The target was dynactin subunit 5 from the diatom Fistulifera solaris, part of the complex that assists the motor protein dynein. Its site combined a face of strands and loops with an adjoining helical stretch, and the binder was a nanobody. All structures here were modelled, and every effect on binding is a prediction drawn from them, not a measurement.

Target sequence: MTENDETNDETNDYIVTTTSHCYISRRATLANAAQMELKGRSVIQEGVQLHATRIGRFTHIQSHTTIQAPTAGETLIPVTIGSHTWMGGHVQSHAAAIGSCCHIGDHVRLGERVILKDAVIIAPHVHIPADTVIPPFTYVSANGNWKELPPAILVELQEQCQNYYYHEFRAHKESI

Starting nanobody: EVQLVESGGGLVQAGGSLRLSCVASGITLGNFPAAWYRQPPGNERDWVATILGKFTFYADSVKGRFTVSRDNAKNTLYLQMNSLEPEDTATYYCWDARHSIWGQGTLVTVSS

Predicted starting complex, target first:
């Protein structure tokens, strides 16, 4: 069963996958379907463009974000994004991998082959240069400084993605 | 009807203080990420501060002078601005990333 075969009577603007319970905006573009995977309970908003992307659970991608998988010679290598990751709107990503429990601010640009480890927070409008590896539990501020995050942040990052799915996105559709 | 309404802007002398408020309606702010941005005259919007749960993050230009906070019972986001400088002159906007919406903005003018 492909995501394109599902009815969306309750949302009108979204396709709902039957097995994984993801919501994919009808105005999003998913290219290279053979290289696509969504593990579950993820929301893909309007104007998002995904190219050969594999996404974990409870990962939400906001409007007009583009994720372009890197190539190795002529081969397209799927980009991986972990679980419980928030991708802001208008992000442009050429990253090779994005970990779990990340929060990527609006208008962030991720250069070619960037790797974000788990629990990385990137302030809005930040540009991460090509080939940068950001270690786990790192906050990248608007001026590009890196600061260590306390381990307690992990629970907040996980809860926000779960609460968004169950208590904001789905709750809004039920009340309307 | 989802709305964010900023208030508390005005004219203030350099070195002064203001507190901005952003009241949300039609949504519950909760512990979801919320942010303040500002748009100086003739420039693009710049990030100011973000609150994520109990953690706060600031642009370097305002760190130590501005404090972001949230009152969930009043569904309100605050920005306390101290030691204001003429460079802080801008329209200030609150942003709710969860719903991708902006408020209408409140103008802050800092005179020398």
């Amino acid at each position: 069963m492909t995501e394109n075969d599902e009815t969306n009577d309750e949302t009108n603007d979204y396709i709902v996958t039957t097995t994984s319970h993801c919501y994919i905006s009808r105005r999003a573009t998913l290219a290279n379907a053979a290289q696509m995977e969504l593990k579950g309970r993820s929301v893909i908003q309007e104007g998002v463009q995904l190219h050969a992307t594999r996404i974990g659970r409870f990962t939400h991608i906001q409007s007009h974000t583009t994720i372009q998988a890197p190539t190795a010679g002529e081969t397209l290598i799927p980009v991986t994004i972990g679980s419980h990751t928030w991708m802001g709107g208008h992000v442009q990503s050429h990253a090779a991998a994005i970990g779990s429990c990340c929060h990527i601010g609006d208008h962030v640009r991720l250069g070619e082959r960037v790797i974000l480890k788990d629990a990385v927070i990137i302030a809005p409008h930040v540009h991460i240069p090509a080939d940068t590896v950001i270690p786990p539990f790192t906050y990248v501020s608007a001026n590009g400084n890196w600061k260590e995050l306390p381990p307690a942040i992990l629970v907040e990052l996980q809860e926000q993605c779960q609460n968004y799915y169950y208590h904001e996105f789905r709750a809004h559709k039920e009340s309307i | 009807e989802v709305q964010l309404v900023e208030s508390g802007g005005g004219l203030v002398q350099a070195g002064g203080s203001l507190r901005l408020s952003c009241v949300a309606s039609g949504i519950t702010l909760g512990n979801f990420p919320a942010a303040w941005y500002r748009q100086p005259p003739g420039n693009e919007r710049d990030w100011v501060a973000t609150i994520l749960g109990k953690f706060t993050f600031y642009a370097d230009s305002v760190k130590g002078r501005f404090t972001v906070s949230r009152d969930n019972a009043k569904n309100t986001l605050y920005l306390q601005m101290n030691s204001l400088e003429p460079e802080d002159t801008a329209t200030y906007y609150c942003w709710d990333a969860r719903h991708s919406i902006w408020g209408q903005g409140t103008l802050v003018t800092v005179s020398s």

Residues are numbered sequentially along each chain, not by an antibody scheme. At the start, the binder's CDR1 lay against target His103, Gln160, Tyr164 and Glu168. CDR2 covered Ile121, Tyr139 and the region from Leu149 to Gln160, while CDR3 reached Asp106, Tyr164 and Glu168.

## Design 1: positions 34 and 52

Changing alanine 34 to threonine and leucine 52 to tyrosine gave a much poorer predicted binder. In the parent sequence, CDR1's Ala34 had no steady contact, and CDR2's Leu52 rested on target Gln160. The variant could not be placed reliably, so neither change could be singled out.

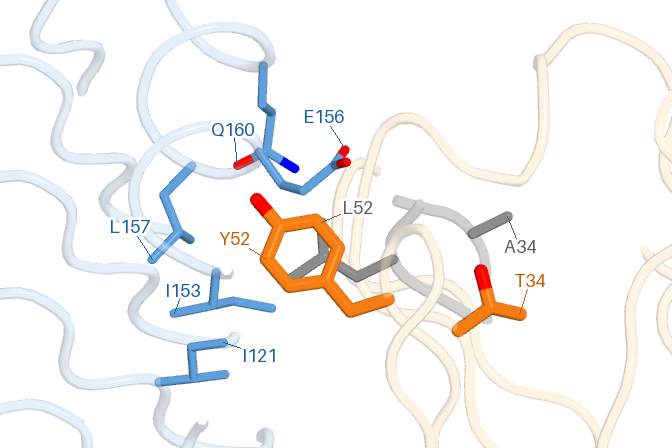
Leucine 52 to tyrosine and alanine 34 to threonine near target Ile153, Leu157 and Gln160, with old side chains gray, new ones orange and target residues blue. In every panel, a dashed line is a polar contact in that particular model; some don't hold up in repeat predictions, and the text doesn't count them.

## Design 2: positions 31, 33 and 100

With asparagine 31 to glutamine, proline 33 to glutamate and serine 100 to aspartate, predicted binding was sharply reduced. Of the original residues, only Pro33 had been well engaged, against target His103 and Gln160. A charge may have been unwelcome there, but the model settled on no arrangement that could show this.

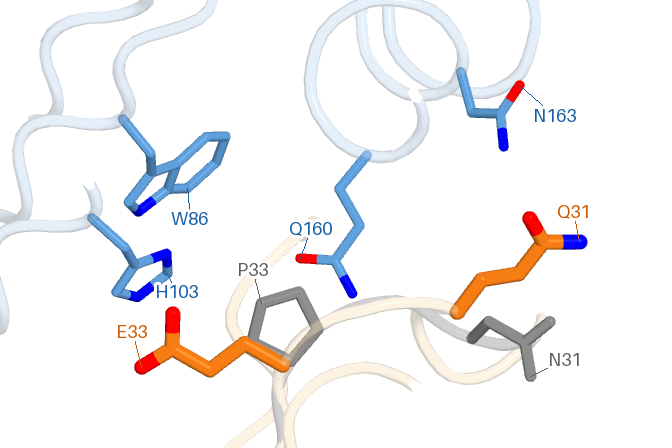
Proline 33 to glutamate and asparagine 31 to glutamine, laid onto the parent's pose near target Trp86, His103 and Gln160.

## Design 3: positions 32 and 97

Phenylalanine 32 to tryptophan, together with alanine 97 to leucine, came out behind in the prediction. Phe32 had leaned on target Tyr164 and Glu168, while Ala97 grazed Gln62 and Trp86. Both replacements added bulk, but with the variant's position uncertain, crowding remained a guess.

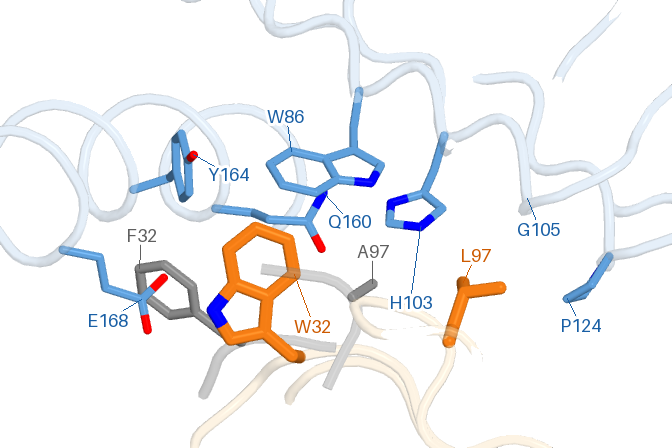
Phenylalanine 32 to tryptophan and alanine 97 to leucine near target Trp86, Tyr164 and Glu168.

## Design 4: positions 33, 54 and 55

Proline 33 to leucine, lysine 54 to serine and phenylalanine 55 to arginine produced a far better predicted binder, which became the parent sequence. Leu33 kept target His103, reached Ile121 and made a backbone hydrogen bond to Gln160. Unlike proline, leucine has a backbone NH, which may have allowed that bond. Ser54 hydrogen-bonded to target Glu156, which the lysine had only brushed. Arg55 also met Glu156 but gave up phenylalanine's contacts with Pro150, Ala152 and Ile153.

The whole binder shifted as well. Its Phe32 left target Glu168 for His103 and Gln160, and its Trp47 gained a hydrogen bond to Tyr139. No single change could be credited.

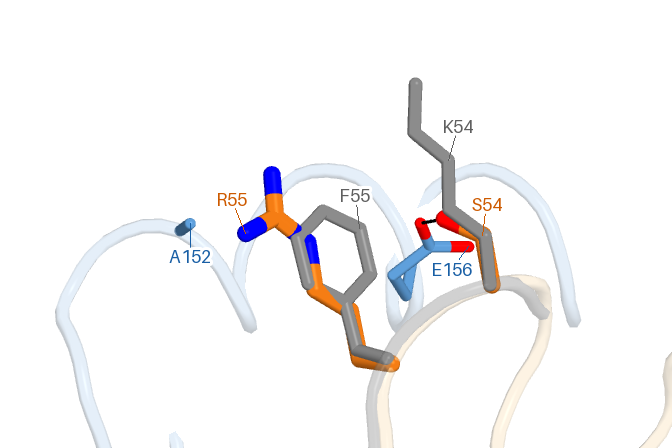
Phenylalanine 55 to arginine and lysine 54 to serine near target Ala152 and Glu156, with the old binder laid onto the new pose.

## Design 5: positions 32, 52 and 100

A design combining phenylalanine 32 to glycine, leucine 52 to serine and serine 100 to leucine was much less likely to bind, by the model, and had no dependable pose. Phe32 had covered target Trp86, His103 and Gln160; Leu52 had covered Ile153, Glu156, Leu157 and Gln160; and Ser100 had hydrogen-bonded to Asp106. Removing so much nonpolar surface at 32 and 52 probably hollowed out the interface.

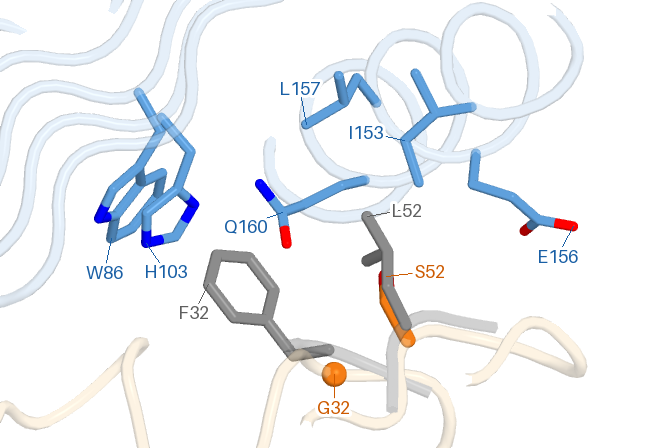
Leucine 52 to serine and phenylalanine 32 to glycine, laid onto the parent's pose near target Trp86, His103, Ile153 and Leu157.

## Design 6: position 55

Arginine 55 to leucine improved predicted binding and was carried forward. Arginine had touched only target Glu156, whereas leucine also settled against Ala152 and Ile153. The gain came despite the loss of binder Ser54's hydrogen bond to Glu156, suggesting that covering this nonpolar patch of helix mattered more than placing a positive charge near the glutamate.

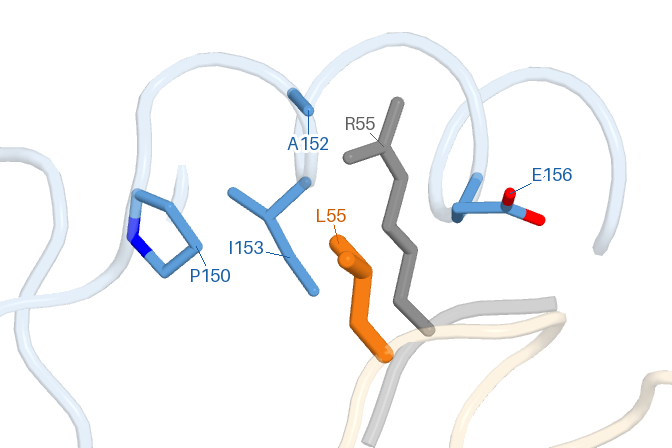
Arginine 55 to leucine beside target Ala152, Ile153 and Glu156.

## Design 7: positions 32 and 52

After phenylalanine 32 to tyrosine and leucine 52 to methionine, the nanobody was predicted to bind far worse. Met52 retained leucine's partners on the target helix and added Gln160. Tyr32, however, left target Trp86 and His103 and lay against Gln160, Asn163 and Glu168. Its hydroxyl may have fitted poorly where the plain ring had sat.

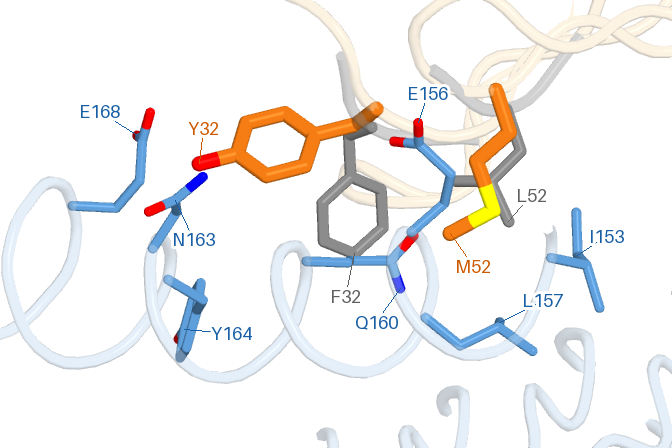
Leucine 52 to methionine and phenylalanine 32 to tyrosine near target Leu157, Gln160, Asn163 and Glu168.

## Design 8: positions 33 and 98

Leucine 33 to phenylalanine with arginine 98 to tyrosine fell far behind in the prediction. Leu33 had fitted against target His103 and Ile121, and CDR3's Arg98 had lain on Tyr164 while forming a salt bridge with Glu168. Tyrosine could not supply that charge, and phenylalanine may have been too large, though no trustworthy complex emerged to test either idea.

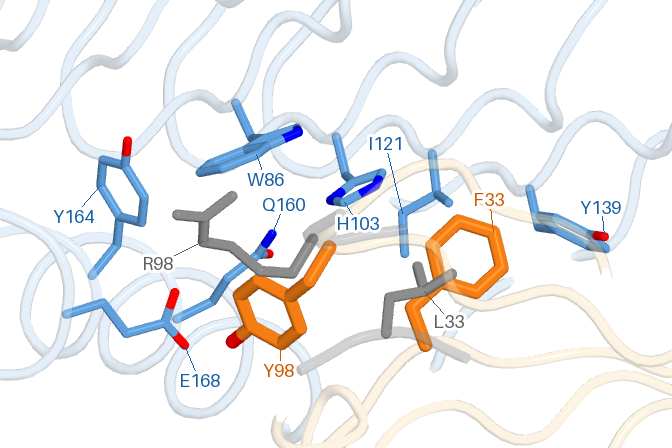
Leucine 33 to phenylalanine and arginine 98 to tyrosine near target His103, Ile121, Tyr164 and Glu168.

## Design 9: positions 33, 55 and 98

Leucine 33 to lysine, leucine 55 to phenylalanine and arginine 98 to tyrosine greatly reduced predicted binding, again leaving the placement unresolved. The changes put a charge where Leu33 had met target Ile121, enlarged the side chain facing Ala152 and Ile153, and removed the partner of Glu168. Tyr98 was shared with the previous design, but neither design isolated it.

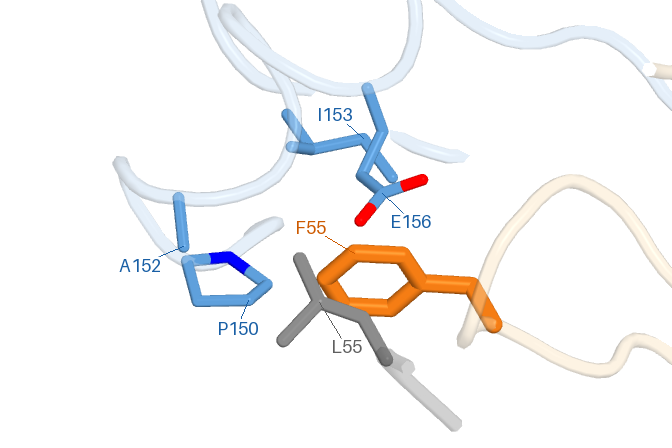
Leucine 55 to phenylalanine beside target Pro150, Ala152, Ile153 and Glu156.

## Design 10: position 52

On its own, leucine 52 to methionine made a poorer predicted binder. Methionine kept target Glu156 and Leu157 and reached Gln160, but lost Ile153; binder Lys63 also came close to the like-charged Lys147. Leucine's compact, branched shape probably suited the helix better. The drop was smaller than in design 7, implying that Tyr32 had carried an additional cost there.

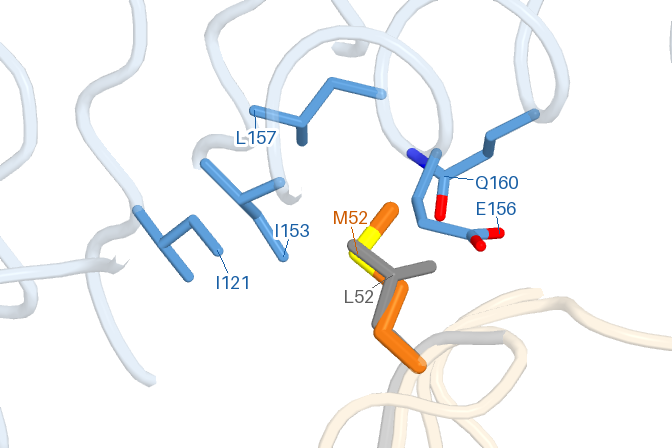
Leucine 52 to methionine beside target Ile153, Glu156, Leu157 and Gln160.

## Design 11: position 57

With phenylalanine 57 to isoleucine, predicted binding was essentially unchanged, and the parent sequence was kept. This CDR2 residue held on to target Leu149 while trading Pro150 and Ile153 for Tyr139 and Lys147. Either hydrophobic shape apparently found enough surface to cover.

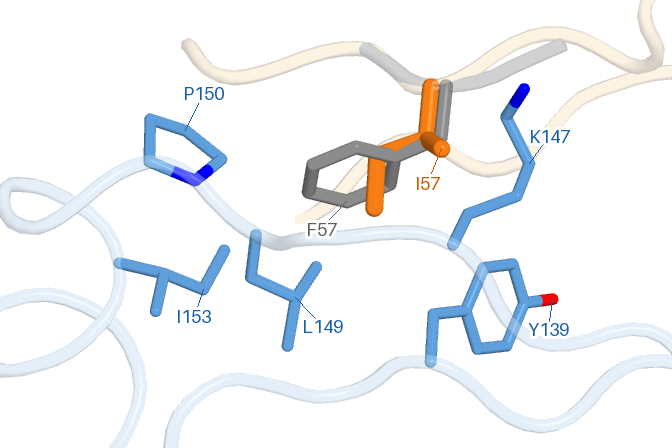
Phenylalanine 57 to isoleucine among target Tyr139, Lys147, Leu149, Pro150 and Ile153.

## Design 12: positions 33 and 55

Leucine 33 to threonine plus leucine 55 to isoleucine was less likely to bind, by the model. Thr33 added a further hydrogen bond to target Gln160 but no longer reached Ile121, and Ile55 exchanged Glu156 for Pro150. Binder Ser54 regained its bond to Glu156, while Thr50 lost its bond to Tyr139. The new polar contacts seemingly did not make up for what was lost.

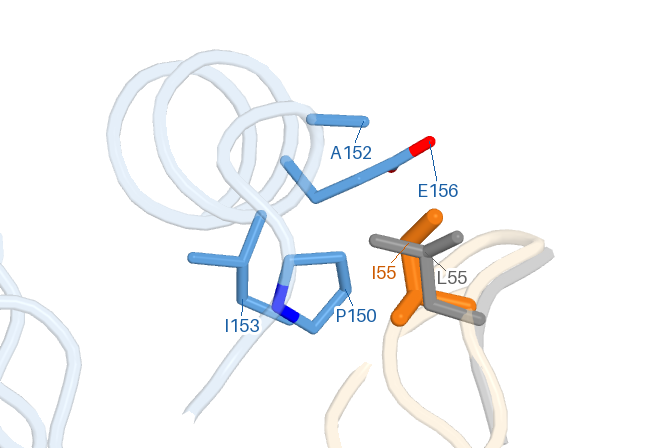
Leucine 55 to isoleucine beside target Pro150, Ala152, Ile153 and Glu156.

## Design 13: positions 55 and 58

The design with leucine 55 to histidine and tyrosine 58 to leucine was predicted to bind worse. His55 kept leucine's partners and added a hydrogen bond to target Glu156, while position 58 still only skimmed Lys147. Binder Leu33 lost its backbone bond to Gln160. That loss, or a polar ring over Ala152 and Ile153, could have been responsible.

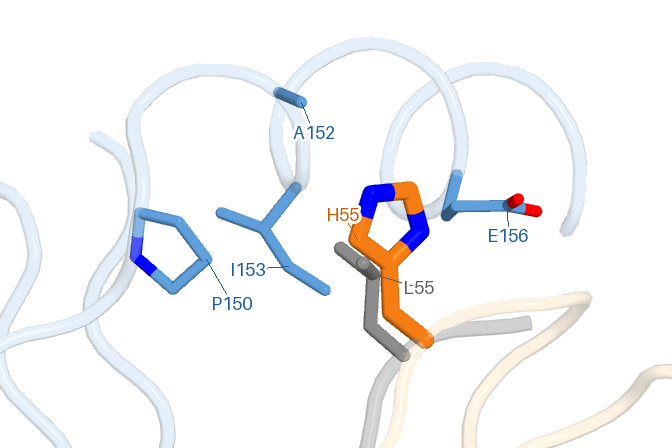
Leucine 55 to histidine beside target Ala152, Ile153 and Glu156.

## Design 14: positions 52 and 58

Leucine 52 to tyrosine and tyrosine 58 to phenylalanine yielded a much poorer predicted binder. Phe58 remained at the margin by target Lys147. Tyr52 added Ile121 and Gln160 to leucine's contacts, but binder Leu33 lost its backbone bond to Gln160 and Thr50 came away from Tyr139. The larger ring may have displaced its neighbours while filling more space itself.

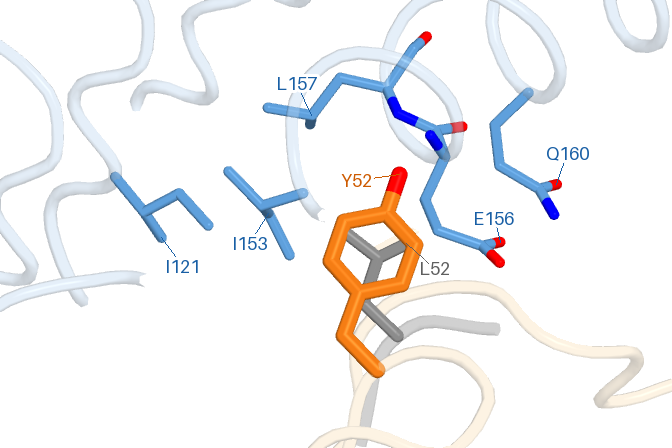
Leucine 52 to tyrosine among target Ile121, Ile153, Glu156, Leu157 and Gln160.

## Design 15: positions 58 and 100

Tyrosine 58 to glutamate with serine 100 to methionine came out ahead in the prediction, and both were kept. Glu58 made a backbone hydrogen bond to target Lys147, whose positive charge may also have favored an acidic neighbour. Met100 replaced serine's hydrogen bond to Asp106 with packing against Gly89 and Asp106. Binder Phe57 moved from target Pro150 toward Ile121 and Tyr139, and Thr50 released Tyr139. The two changes' contributions could not be separated.

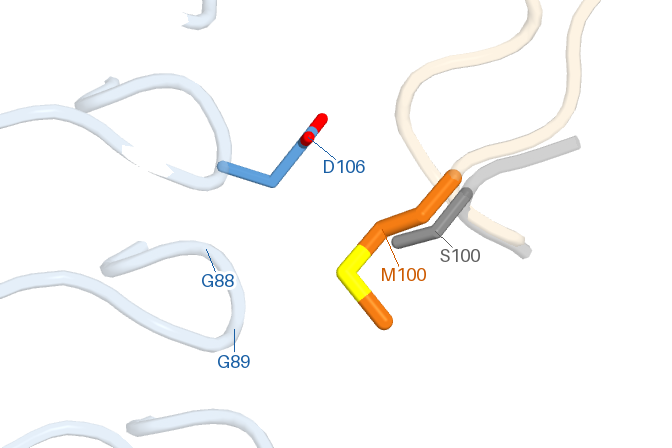
Serine 100 to methionine near target Gly88, Gly89 and Asp106.

## What the predictions favor

Design 15 was the best overall, a far better predicted binder than the start, with a confidently modelled interface. It carried Leu33, Ser54, Leu55, Glu58 and Met100.

Final nanobody: EVQLVESGGGLVQAGGSLRLSCVASGITLGNFLAAWYRQPPGNERDWVATILGSLTFEADSVKGRFTVSRDNAKNTLYLQMNSLEPEDTATYYCWDARHMIWGQGTLVTVSS

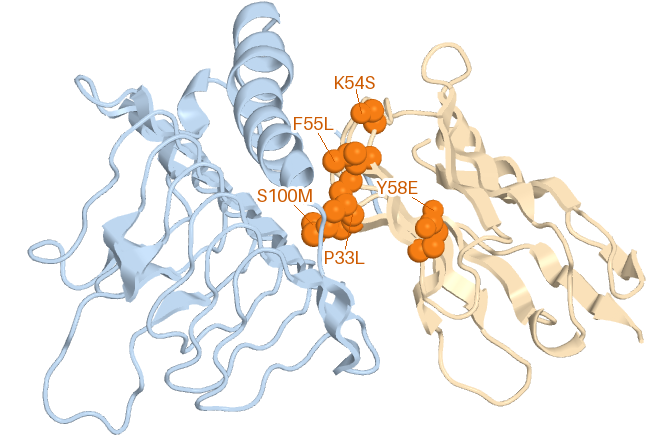
The final complex, with the target pale blue, the binder pale orange and side chains that differ from the start as orange spheres.

The predictions favored closely fitted hydrophobic side chains at the centre of this site. On the binder, that meant phenylalanine at 32 against target Trp86 and His103, leucine at 33 against His103 and Ile121, and leucines at 52 and 55 along the helix from Ala152 to Leu157. Position 57, by Leu149, accepted phenylalanine or isoleucine. Polar links surrounded this core: the backbone of binder Leu33 to target Gln160, Ser54 to Glu156, Trp47 to Tyr139, Arg98 to Glu168, and both Asp60 and the backbone of Glu58 to Lys147. Met100 covered the loops at Gly89 and Asp106.

The clearest things to avoid, each tested alone, were methionine at 52 and arginine at 55. Combined changes also argued against resizing 32 or 52, putting a charge at 33 and removing the charge at 98. Above all, the predictions favored preserving the nonpolar fit and the backbone bond to Gln160 over adding a hydrogen bond or a larger ring at their expense.